# Design review: a nanobody against an N-acetyltransferase domain protein

The target is an N-acetyltransferase domain-containing protein, and the chain used here may be only one domain of it. Enzymes of this family move an acetyl group from acetyl-CoA onto a substrate. The binder is a nanobody of 113 residues, numbered sequentially along the chain, as is the target. Structures and binding outcomes alike are computed, not measured, so experiments could disagree with any of them.

Target sequence: MSISVTTWSLEQTSPDDLRPAAGPAGDVRIVRAEVPSAEFSRFLYTAVGDDVSWRDRLALTRERWQEVVAAPGVETWVAYERGTPAGYIELAAQDGATVEIVYFGLIPAFRGRRIGGHLLSYGVARAWDLAERWPGTEPTKRVWLHTCSKDGPYAMDNYLRRGFRLFDTTIEEEL

Starting binder sequence: DVQLVESGGGLVQPGGSLRLSCAASESRFSEYPMAWYRQGPGEQRELVAVINYGGIDDYADSVKGRFTISRDNAKNMVYLLMSNLRPEDTAVYYCNRYYRGPWGQGTQVTVSS

Backbone model:
């Protein structure tokens, strides 16, 4: 039996498009992983994505994974609840003063606790000011992402609440 | 290189009100969200309120309904109106971009009878 998979592409085109979310008080910290680590990135990817079918990056060798996360303009921001990783957002600078949100999500045990809106809010703010951290990168003019029907029930709503706008929809059949 | 100066703190009784002010240098103020943070004795700094350039705001659960953040973009000013203050609101309050440091001196708020 084939299934339909819908992919939505969403964007912000001004820093003022971001609708910020303060989230839970006091117990959640968002910290950049400034030393790139394929091992840590793979842990986050697997912990967040296993139950929503994230599989594509798992095909990379450790060395290629390290190259991706260590590339200029790539940032990993991790939410911690009292020292435990709760989720992450990965940003990648692209040509045309564009930043993609490559991955965003929470580890399942931390979902539904208002951490996701806060992490997304903070990560989008970091996408808008990314050039401050990367000499030679153009100031951001656009932040975008794509998400699909297989990413679970919270993804689309969270993006829309943070001020993202839909700009493309594609539908494909999968077996 | 944003210079931020907080003011308006003081000693108030429980149930009282204060208005904090933050003066920011202009270069990055107008396009970025601005925020208030606080740090109580022996505690870590926590986000209290955030507001984007167009005035959309949000609040930490501990202050919702009692605190109001606002900004005057023409003057590069951010404000925090604090109402119905409680002893647990005692802290040094800091203004910053919606980002970590560098931090200014902050302004002390003490809620005590």

The site on the target has two main parts. One is a stretch near the start of the chain, from Pro15 and Asp16 through the loop Leu18 to Gly23, which is mostly small or hydrophobic and offers exposed backbone. The other is a helix running from His118 to Arg133, where Ser121, Tyr122 and Ala125 sit near a mixed-charge patch of Arg126, Asp129, Glu132 and Arg133. Arg114 lies at the edge.

In the starting model, the binder's CDR2 covers the first part: Val50, Asn52, Tyr53, Gly54, Ile56 and Asp58 all touch it. CDR3 covers the helix through Arg97, Tyr98 and Tyr99. CDR1 adds Glu31 near Pro15 and Tyr32 near Asp129. From the framework, Leu47 meets Ala22 and Asp61 forms a salt bridge with Arg114.

Each mutant below carries two replacements and is judged against the parent, meaning the best design up to that point.

1. R28Y/Y53M, compared with the parent, is predicted to reduce affinity for the target by a large margin, so the parent stays. Arg28, in the binder's CDR1, has no steady contact with the target. Tyr53, in CDR2, packs against the target's Asp16 and hydrogen-bonds to it through its own backbone. With both replacements in place, the model no longer settles on a reliable placement for the binder. Methionine is hydrophobic and lacks tyrosine's ring and hydroxyl, which probably suits a spot beside an acid less well, but the share owed to R28Y is unknown.

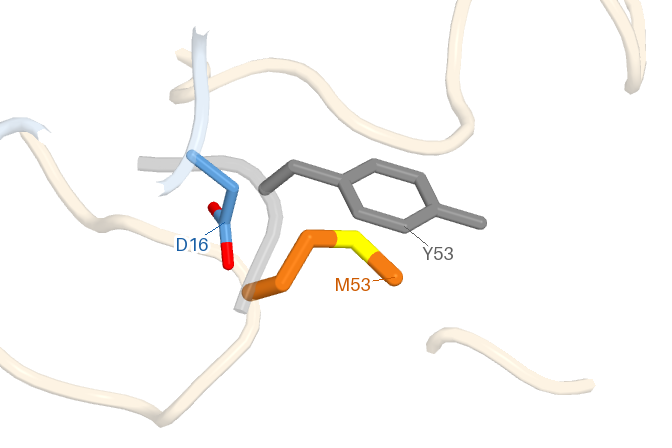
Close-up of Y53M, with the old side chain in gray, the new one in orange and the target's Asp16 in blue. The close-ups each come from a single predicted structure, whose polar contacts are dashed; only those that persist from model to model count as bonds in the text.

2. The mutant D58I/Y99E is computed to be strongly destabilizing for binding, and the parent is kept. Asp58, in CDR2, packs on the target's Ala21 and Ala22, and its side chain hydrogen-bonds to the backbone of Ala22. Tyr99, in CDR3, packs on the target's Trp77 and Arg126. The mutant has no dependable bound pose. Isoleucine could still be expected to like the two alanines, but it cannot make the hydrogen bond, which may be part of the cost. Glutamate also removes an aromatic ring at 99, and the pair cannot be separated.

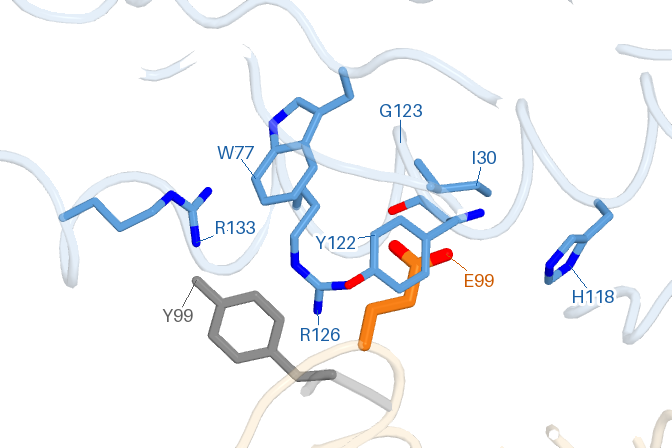
Close-up of Y99E, laid onto the earlier design's pose, with the target's Ile30, Trp77, His118, Tyr122, Gly123, Arg126 and Arg133.

3. The modelled outcome of Y32G/G54A is a plain loss of binding to the target, and the parent is unchanged. Tyr32, in CDR1, packs on the target's Asp129; glycine in its place only grazes Pro15 and Asp16. Gly54, in CDR2, gives a backbone hydrogen bond to Asp16, and Ala54 has no steady contact. Elsewhere the binder's Ile56 loses its packing on Pro20, while Asp58 gains a salt bridge with Arg114. The likeliest reading is that glycine, having no side chain, leaves the surface near position 32 poorly covered, though G54A may contribute as much.

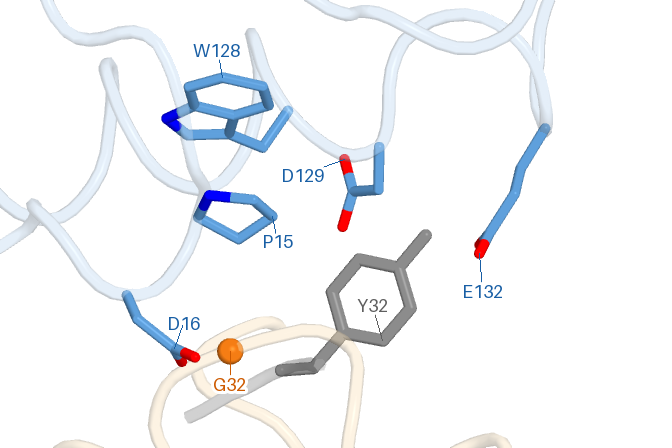
Close-up of Y32G, with the target's Pro15, Asp16, Trp128, Asp129 and Glu132.

4. After E31M/R100L, the binder is expected to show a large loss in affinity relative to the parent, which remains in place. Glu31, in CDR1, packs on the target's Pro15. Arg100, in CDR3, only skims Tyr122. The mutant's position on the target cannot be modelled with any confidence. Both replacements swap a charged side chain for a hydrophobic one, yet the contacts given up are modest, and they do not explain a drop of this size.

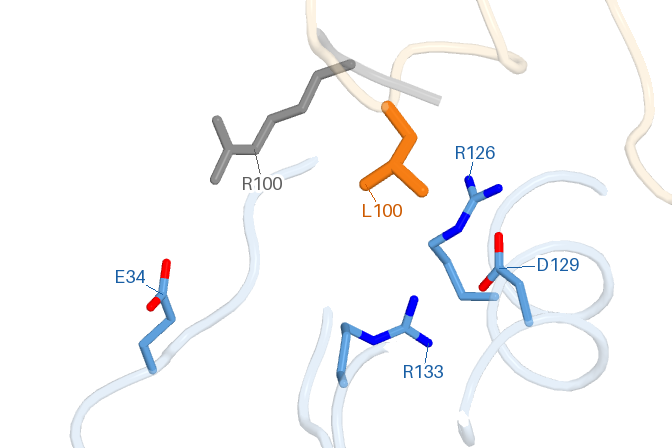
Close-up of R100L, with the target's Glu34, Arg126, Asp129 and Arg133.

5. E31G/I56V, compared with the parent, is predicted to enhance affinity for the target by a clear margin, and it becomes the new parent. Glu31, in CDR1, packs on the target's Pro15, and Gly31 keeps only a light touch there. Ile56, in CDR2, packs on Arg19 and Pro20, and Val56 does the same with one carbon fewer. Valine is a close hydrophobic match, which fits the unchanged contacts. Nothing in these contacts accounts for the gain itself, and the two replacements are not tested apart.

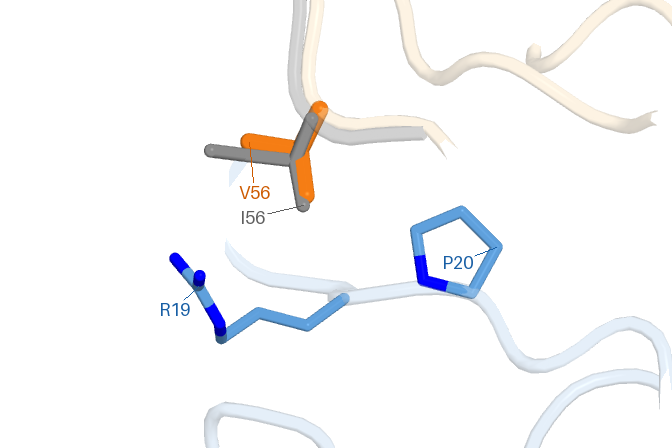
Close-up of I56V, with the target's Arg19 and Pro20.

6. The mutant Y53S/Y98L is predicted to be severely destabilizing for binding, and the parent holds. Tyr53 still packs on the target's Asp16 and hydrogen-bonds to it by its backbone. Tyr98, in CDR3, is the busier residue. Its side chain hydrogen-bonds to the backbone of Ala21 and to His118 and Ser121, and it packs on His118, Ser121, Tyr122 and Ala125, while its backbone bonds to Arg126. The mutant yields no trustworthy pose. Leucine is hydrophobic but has no hydroxyl for those hydrogen bonds, a probable part of the loss, with Y53S a possible partner in it.

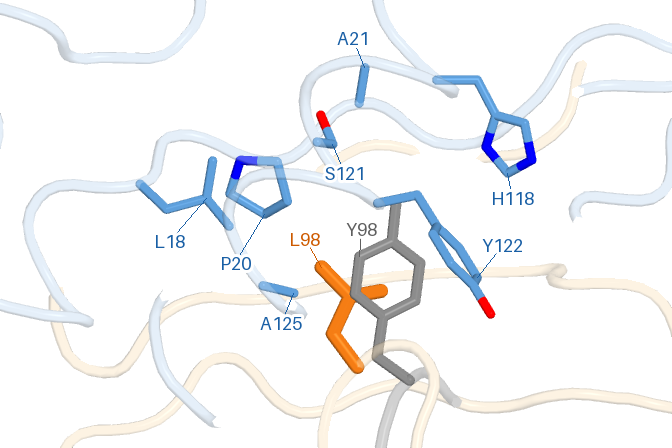
Close-up of Y98L, with the target's Leu18, Pro20, Ala21, His118, Ser121, Tyr122 and Ala125.

7. The computed outcome of Y53F/Y98R is a large loss of binding to the target, leaving the parent as it was. Position 53 faces the target's Asp16, and phenylalanine there differs from tyrosine only by the missing hydroxyl. Position 98 sits against Ser121, Tyr122 and Ala125 on the target helix, where arginine brings a flexible charged chain in place of a ring. The model cannot place this mutant reliably. The charge probably fits poorly among such small and aromatic neighbours, but Y53F is not cleared of blame.

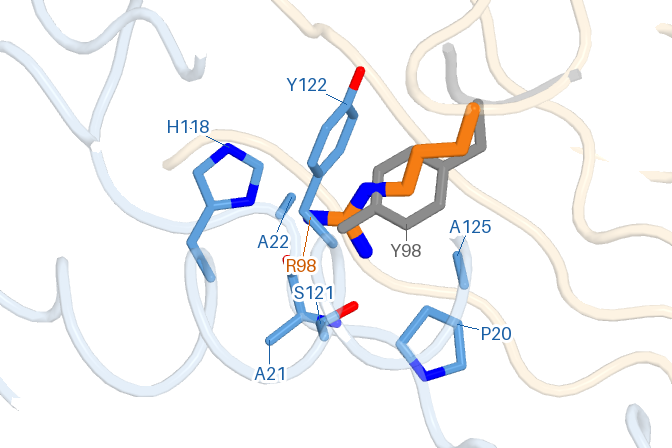
Close-up of Y98R, laid onto the earlier design's pose, with the target's Pro20, Ala21, Ala22, His118, Ser121, Tyr122 and Ala125.

8. After Y53D/Y99F, the binder is predicted to show a large loss in affinity relative to the parent, and the parent carries forward. Tyr53 packs on the target's Asp16, so Asp53 would set one negative charge near another, a likely source of repulsion. Tyr99, in CDR3, packs on Trp77 and Arg126 and, in this parent, hydrogen-bonds to Arg133. Phenylalanine would keep the ring and lose the hydroxyl. No firm pose emerges, so the contributions of the two positions stay mixed.

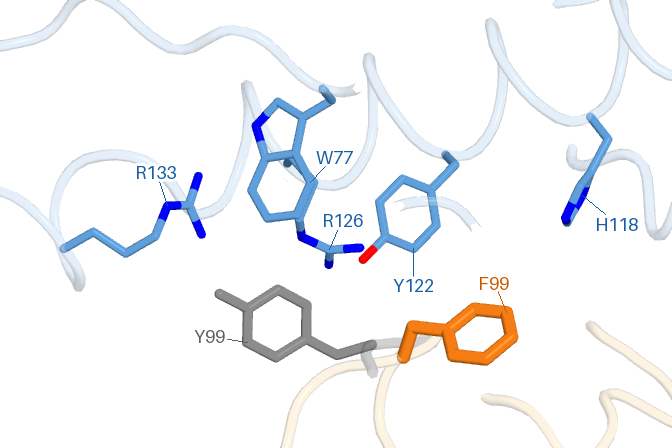
Close-up of Y99F, with the target's Trp77, His118, Tyr122, Arg126 and Arg133.

9. D58E/Y98W, compared with the parent, is predicted to reduce affinity for the target greatly, and the parent survives. Asp58 packs on the target's Ala21 and Ala22 and bonds through its side chain to the backbone of Ala22; glutamate keeps the charge on a longer chain. Tyr98 lies over the target helix with hydrogen bonds to His118 and Ser121; tryptophan keeps an aromatic surface but is larger and lacks the hydroxyl. The mutant has no pose worth relying on. Size may be the common difficulty, since both new side chains are bigger than the old ones.

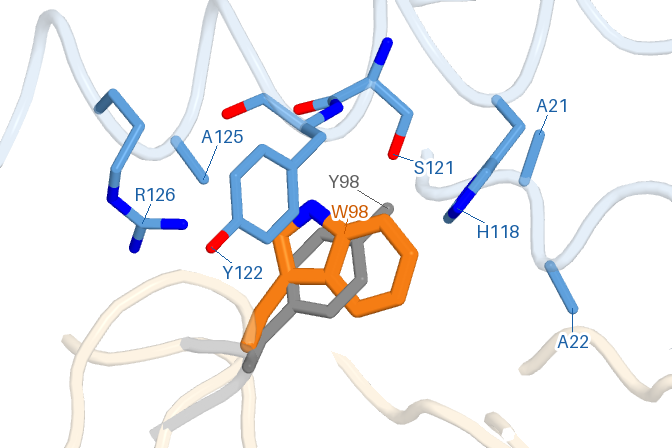
Close-up of Y98W, laid onto the earlier design's pose, with the target's Ala21, Ala22, His118, Ser121, Tyr122, Ala125 and Arg126.

10. The mutant N52I/V56L is modelled as strongly destabilizing for binding, and the parent is retained. Asn52, in CDR2, uses its side chain to hydrogen-bond to the backbone of the target's Asp16 and Leu18, and it also packs on Pro20. Val56 packs on Arg19 and Pro20. With the pair replaced, the predicted complex loses its definition. Isoleucine cannot form Asn52's hydrogen bonds, which is the plainest candidate for the loss. V56L adds only a little hydrophobic bulk, though its effect is not isolated.

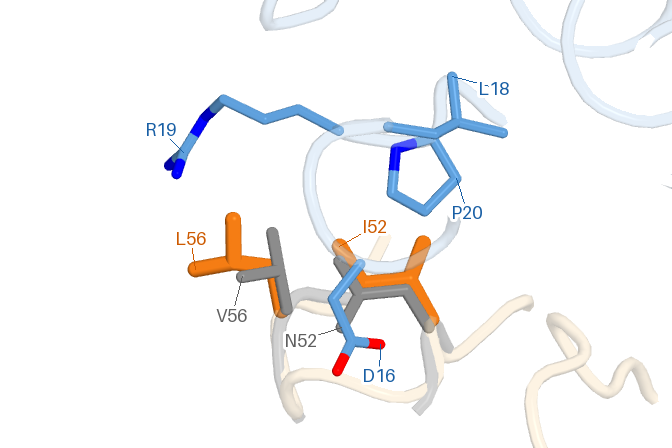
Close-up of N52I and V56L, laid onto the earlier design's pose, with the target's Asp16, Leu18, Arg19 and Pro20.

11. The predicted outcome of D58Q/Y98I is a large loss of binding to the target, and the parent does not change. Asp58 is the CDR2 residue held to the backbone of the target's Ala22; glutamine could still hydrogen-bond but is longer and carries no charge. Tyr98 is the CDR3 residue that both packs on the target helix and hydrogen-bonds to it. Isoleucine offers neither a ring nor a polar group, which probably matters here. The mutant finds no settled pose, so the two effects cannot be told apart.

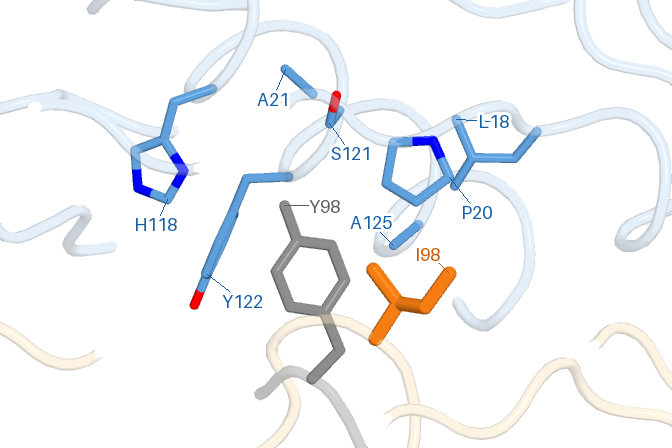
Close-up of Y98I, with the target's Leu18, Pro20, Ala21, His118, Ser121, Tyr122 and Ala125.

12. After R28G/V50L, the binder is expected to show a large loss in affinity relative to the parent, which stays in use. Arg28, in CDR1, has no steady contact with the target. Val50, in CDR2, packs on the target's Pro20 and Ala22. Leucine is just as hydrophobic but larger, and the extra bulk may not fit against these compact residues. The mutant's pose is unreliable, and the contacts say nothing about what R28G contributes.

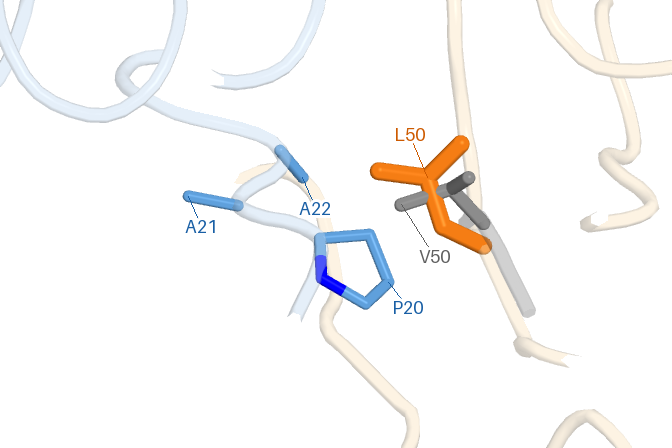
Close-up of V50L, with the target's Pro20, Ala21 and Ala22.

13. Y32S/Y53R, compared with the parent, is predicted to reduce affinity for the target by a wide margin, and the parent stands. Tyr32 hydrogen-bonds to the target's Glu132 in this parent, whereas Ser32 merely grazes Arg126. Arg53 still packs on Asp16, but the backbone hydrogen bond from position 53 is gone, as is the one from Gly54. The binder's Tyr99 also lets go of Trp77 and Arg133, while Pro33 gains packing on Leu18. Arginine's charge is opposite to that of Asp16, yet this evidently does not make up for what is lost across the mutant.

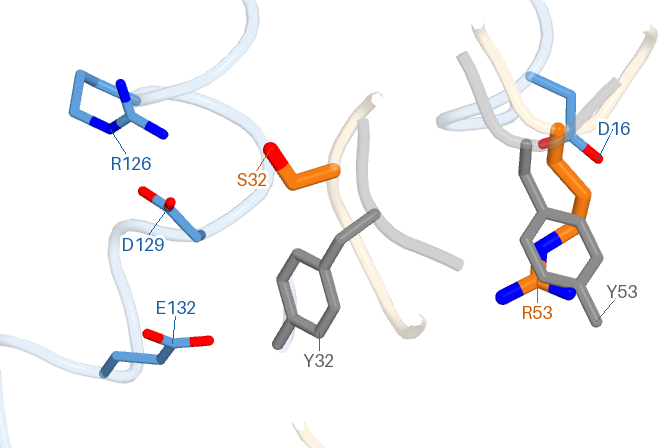
Close-up of Y53R and Y32S, with the target's Asp16, Arg126, Asp129 and Glu132.

14. The mutant Y59A/R97K is predicted to be plainly destabilizing for binding, so the parent remains. Tyr59, in CDR2, has only a slight touch on the target's Ala22, and Ala59 has the same. Arg97, in CDR3, forms a salt bridge with Glu132, and Lys97 preserves it, as its like charge would suggest. The losses appear elsewhere in the binder: Asn52 no longer packs on Pro20, Tyr98 drops its hydrogen bond to the backbone of Ala21, and Tyr99 drops the one to Arg133. Why these replacements should disturb those residues is not clear from the contacts.

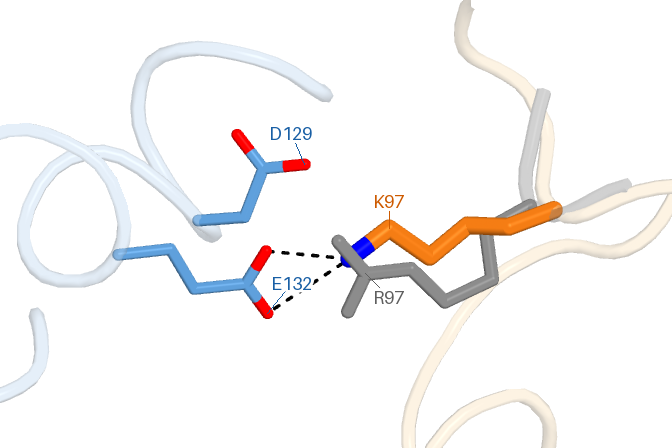
Close-up of R97K, with the target's Asp129 and Glu132.

15. The computed outcome of P33V/Y99G is a large gain in binding to the target, and this mutant becomes the parent. Pro33, in CDR1, lightly touches the target's Leu18, and Val33 lightly touches Leu18 and Pro20. Tyr99 gives up its packing on Trp77 and Arg126 and its hydrogen bond to Arg133, leaving Gly99 with a faint touch on Tyr122. In exchange, the binder's Tyr32 now packs on Pro15 and Arg100 packs on Arg126, despite their like charges, while Arg100 loses a backbone hydrogen bond to Tyr122. Glycine's small size may let neighbouring residues resettle, but the contact changes alone do not explain so large a gain.

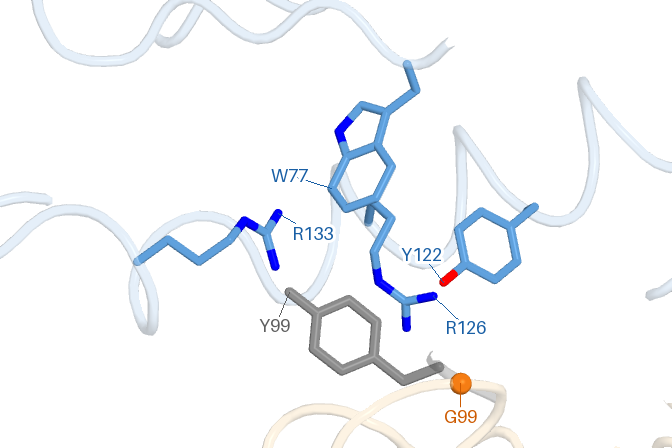
Close-up of Y99G, with the target's Trp77, Tyr122, Arg126 and Arg133.

16. After Y32S/R100S, the binder is predicted to show a plain loss in affinity relative to the parent, which is kept. Tyr32 packs on the target's Pro15 in this parent, and Ser32 has no steady contact. Arg100 forms salt bridges with Asp129 and Glu132 and packs on both and on Arg126, although it also lies near the like charges of Arg126 and Arg133. Ser100 barely reaches Arg126. The binder gains a backbone hydrogen bond from Tyr53 to Asp16 and new contacts from Tyr98 to His118. Serine has no charge to pair with the two acids, a likely part of the loss alongside Y32S.

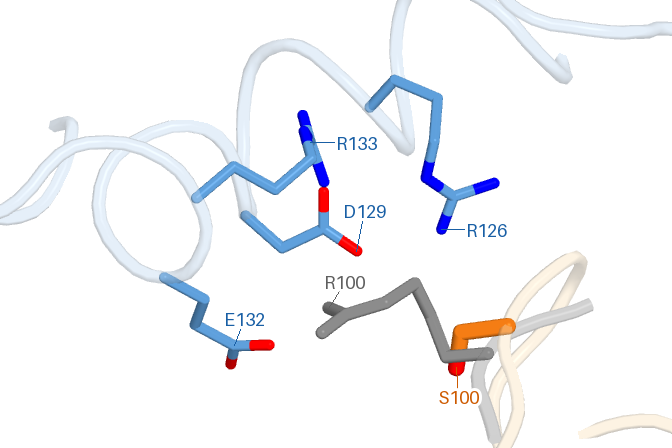
Close-up of R100S, with the target's Arg126, Asp129, Glu132 and Arg133.

17. D58W/Y98N, compared with the parent, is predicted to reduce affinity for the target sharply, and the parent is untouched. Asp58 continues to pack on the target's Ala21 and Ala22 and to bond to the backbone of Ala22. Tryptophan is far larger and carries no charge. Tyr98 now hydrogen-bonds to Ser121, packs on Tyr122 and Ala125, and bonds by its backbone to Arg126. Asparagine is polar but has no ring to cover those neighbours. The model gives no convincing pose, and either replacement could be the main cause.

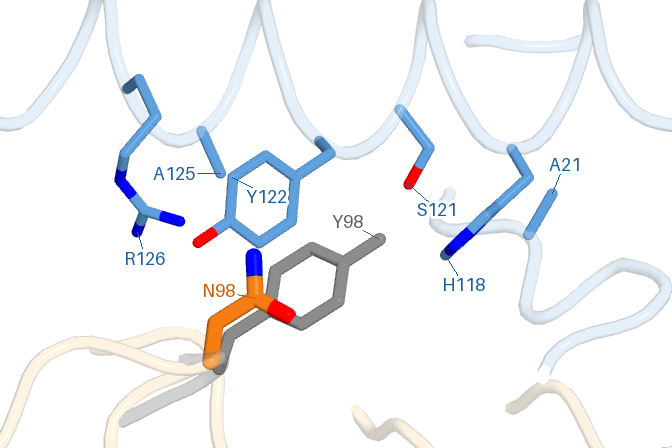
Close-up of Y98N, laid onto the earlier design's pose, with the target's Ala21, His118, Ser121, Tyr122, Ala125 and Arg126.

18. The mutant Y53S/Y98L, the same pair as in the sixth paragraph but now on a different parent, is computed to be strongly destabilizing for binding, and the parent is again kept. Ser53 hydrogen-bonds to the target's Asp16 where Tyr53 packs on it. Leu98 still packs on Tyr122 and keeps the backbone bond to Arg126, but the hydrogen bond to Ser121 and the packing on Ala25's helix neighbour Ala125 are gone. The binder's Tyr32 leaves Pro15, while Val33 gains packing on Leu18 and Arg97 gains a backbone bond to Arg126. Leucine's lack of a hydroxyl and ring fits the losses at 98, though Y53S may add to them.

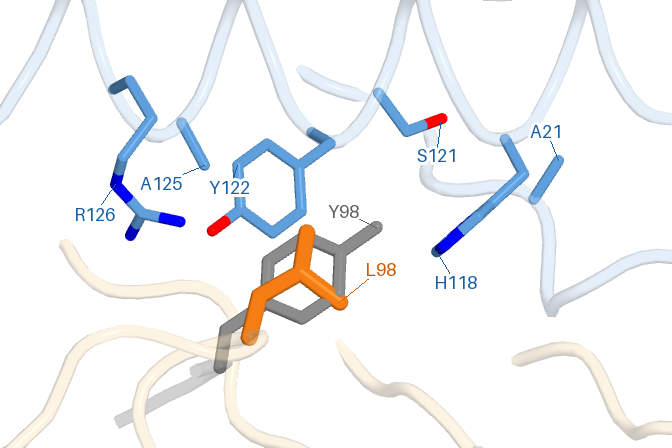
Close-up of Y98L, with the target's Ala21, His118, Ser121, Tyr122, Ala125 and Arg126.

The best design overall is the P33V/Y99G mutant built on E31G/I56V. It therefore differs from the starting binder at four positions, and its predicted affinity is far better than the start's.

Final binder sequence: DVQLVESGGGLVQPGGSLRLSCAASESRFSGYVMAWYRQGPGEQRELVAVINYGGVDDYADSVKGRFTISRDNAKNMVYLLMSNLRPEDTAVYYCNRYGRGPWGQGTQVTVSS

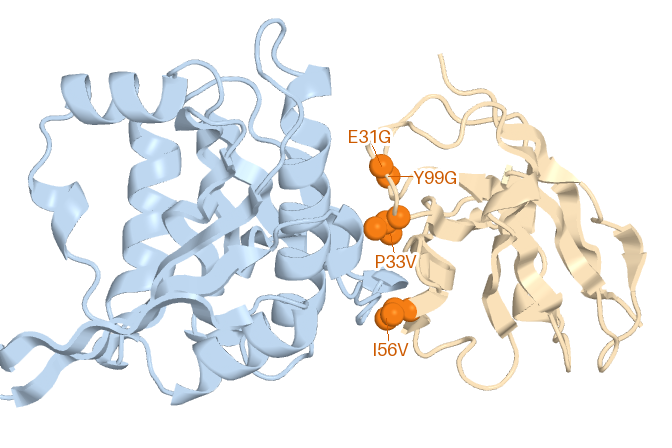
The whole final complex, with the target in pale blue, the binder in pale orange and the side chains that differ from the start as orange spheres.

## What this target wants from a binder

Every mutant here carries two replacements, so these lessons describe what the predictions favor, not the proven effect of any single residue.

The predictions favor tyrosine at position 98, where a ring and a hydroxyl together suit the target's Ser121, Tyr122 and Ala125. Leucine, isoleucine, arginine, tryptophan and asparagine all appear there in mutants with large predicted losses. Tyrosine is also favored at 53, beside the target's Asp16: methionine, serine, phenylalanine, aspartate and arginine all come with large losses, though always with a second replacement, often at 98.

Around the target's Ala21 and Ala22, the predictions favor a short acid at 58 that can hydrogen-bond to backbone. Isoleucine, glutamate, glutamine and tryptophan all accompany large losses. Asn52 fills a similar role toward the backbone of Asp16 and Leu18, and a purely hydrophobic side chain there looks unwise. Compact hydrophobic residues look suitable at 50 and 56: valine is in the best design at both, and leucine at either accompanies a large loss.

Toward the charged end of the target helix, arginine is favored at 100, where it can pair with Asp129 and Glu132; leucine and serine both accompany losses. Arg97 pairs with Glu132 as well, and lysine keeps that bridge in a mutant that is still predicted to be worse. Tyr32 is worth keeping, since glycine and serine there both come with losses.

Some positions are better not filled for the sake of contact. Glycine at 31 and at 99 belongs to mutants with predicted gains even though it touches less of the target, while methionine at 31, and glutamate or phenylalanine at 99, belong to mutants with large losses. Arg28 calls for caution too: it has no steady contact, yet both mutants that replace it are predicted to be much worse, for reasons the contacts do not show. Leu47 and Asp61 touch the target in the final model but are never varied, so their importance remains open.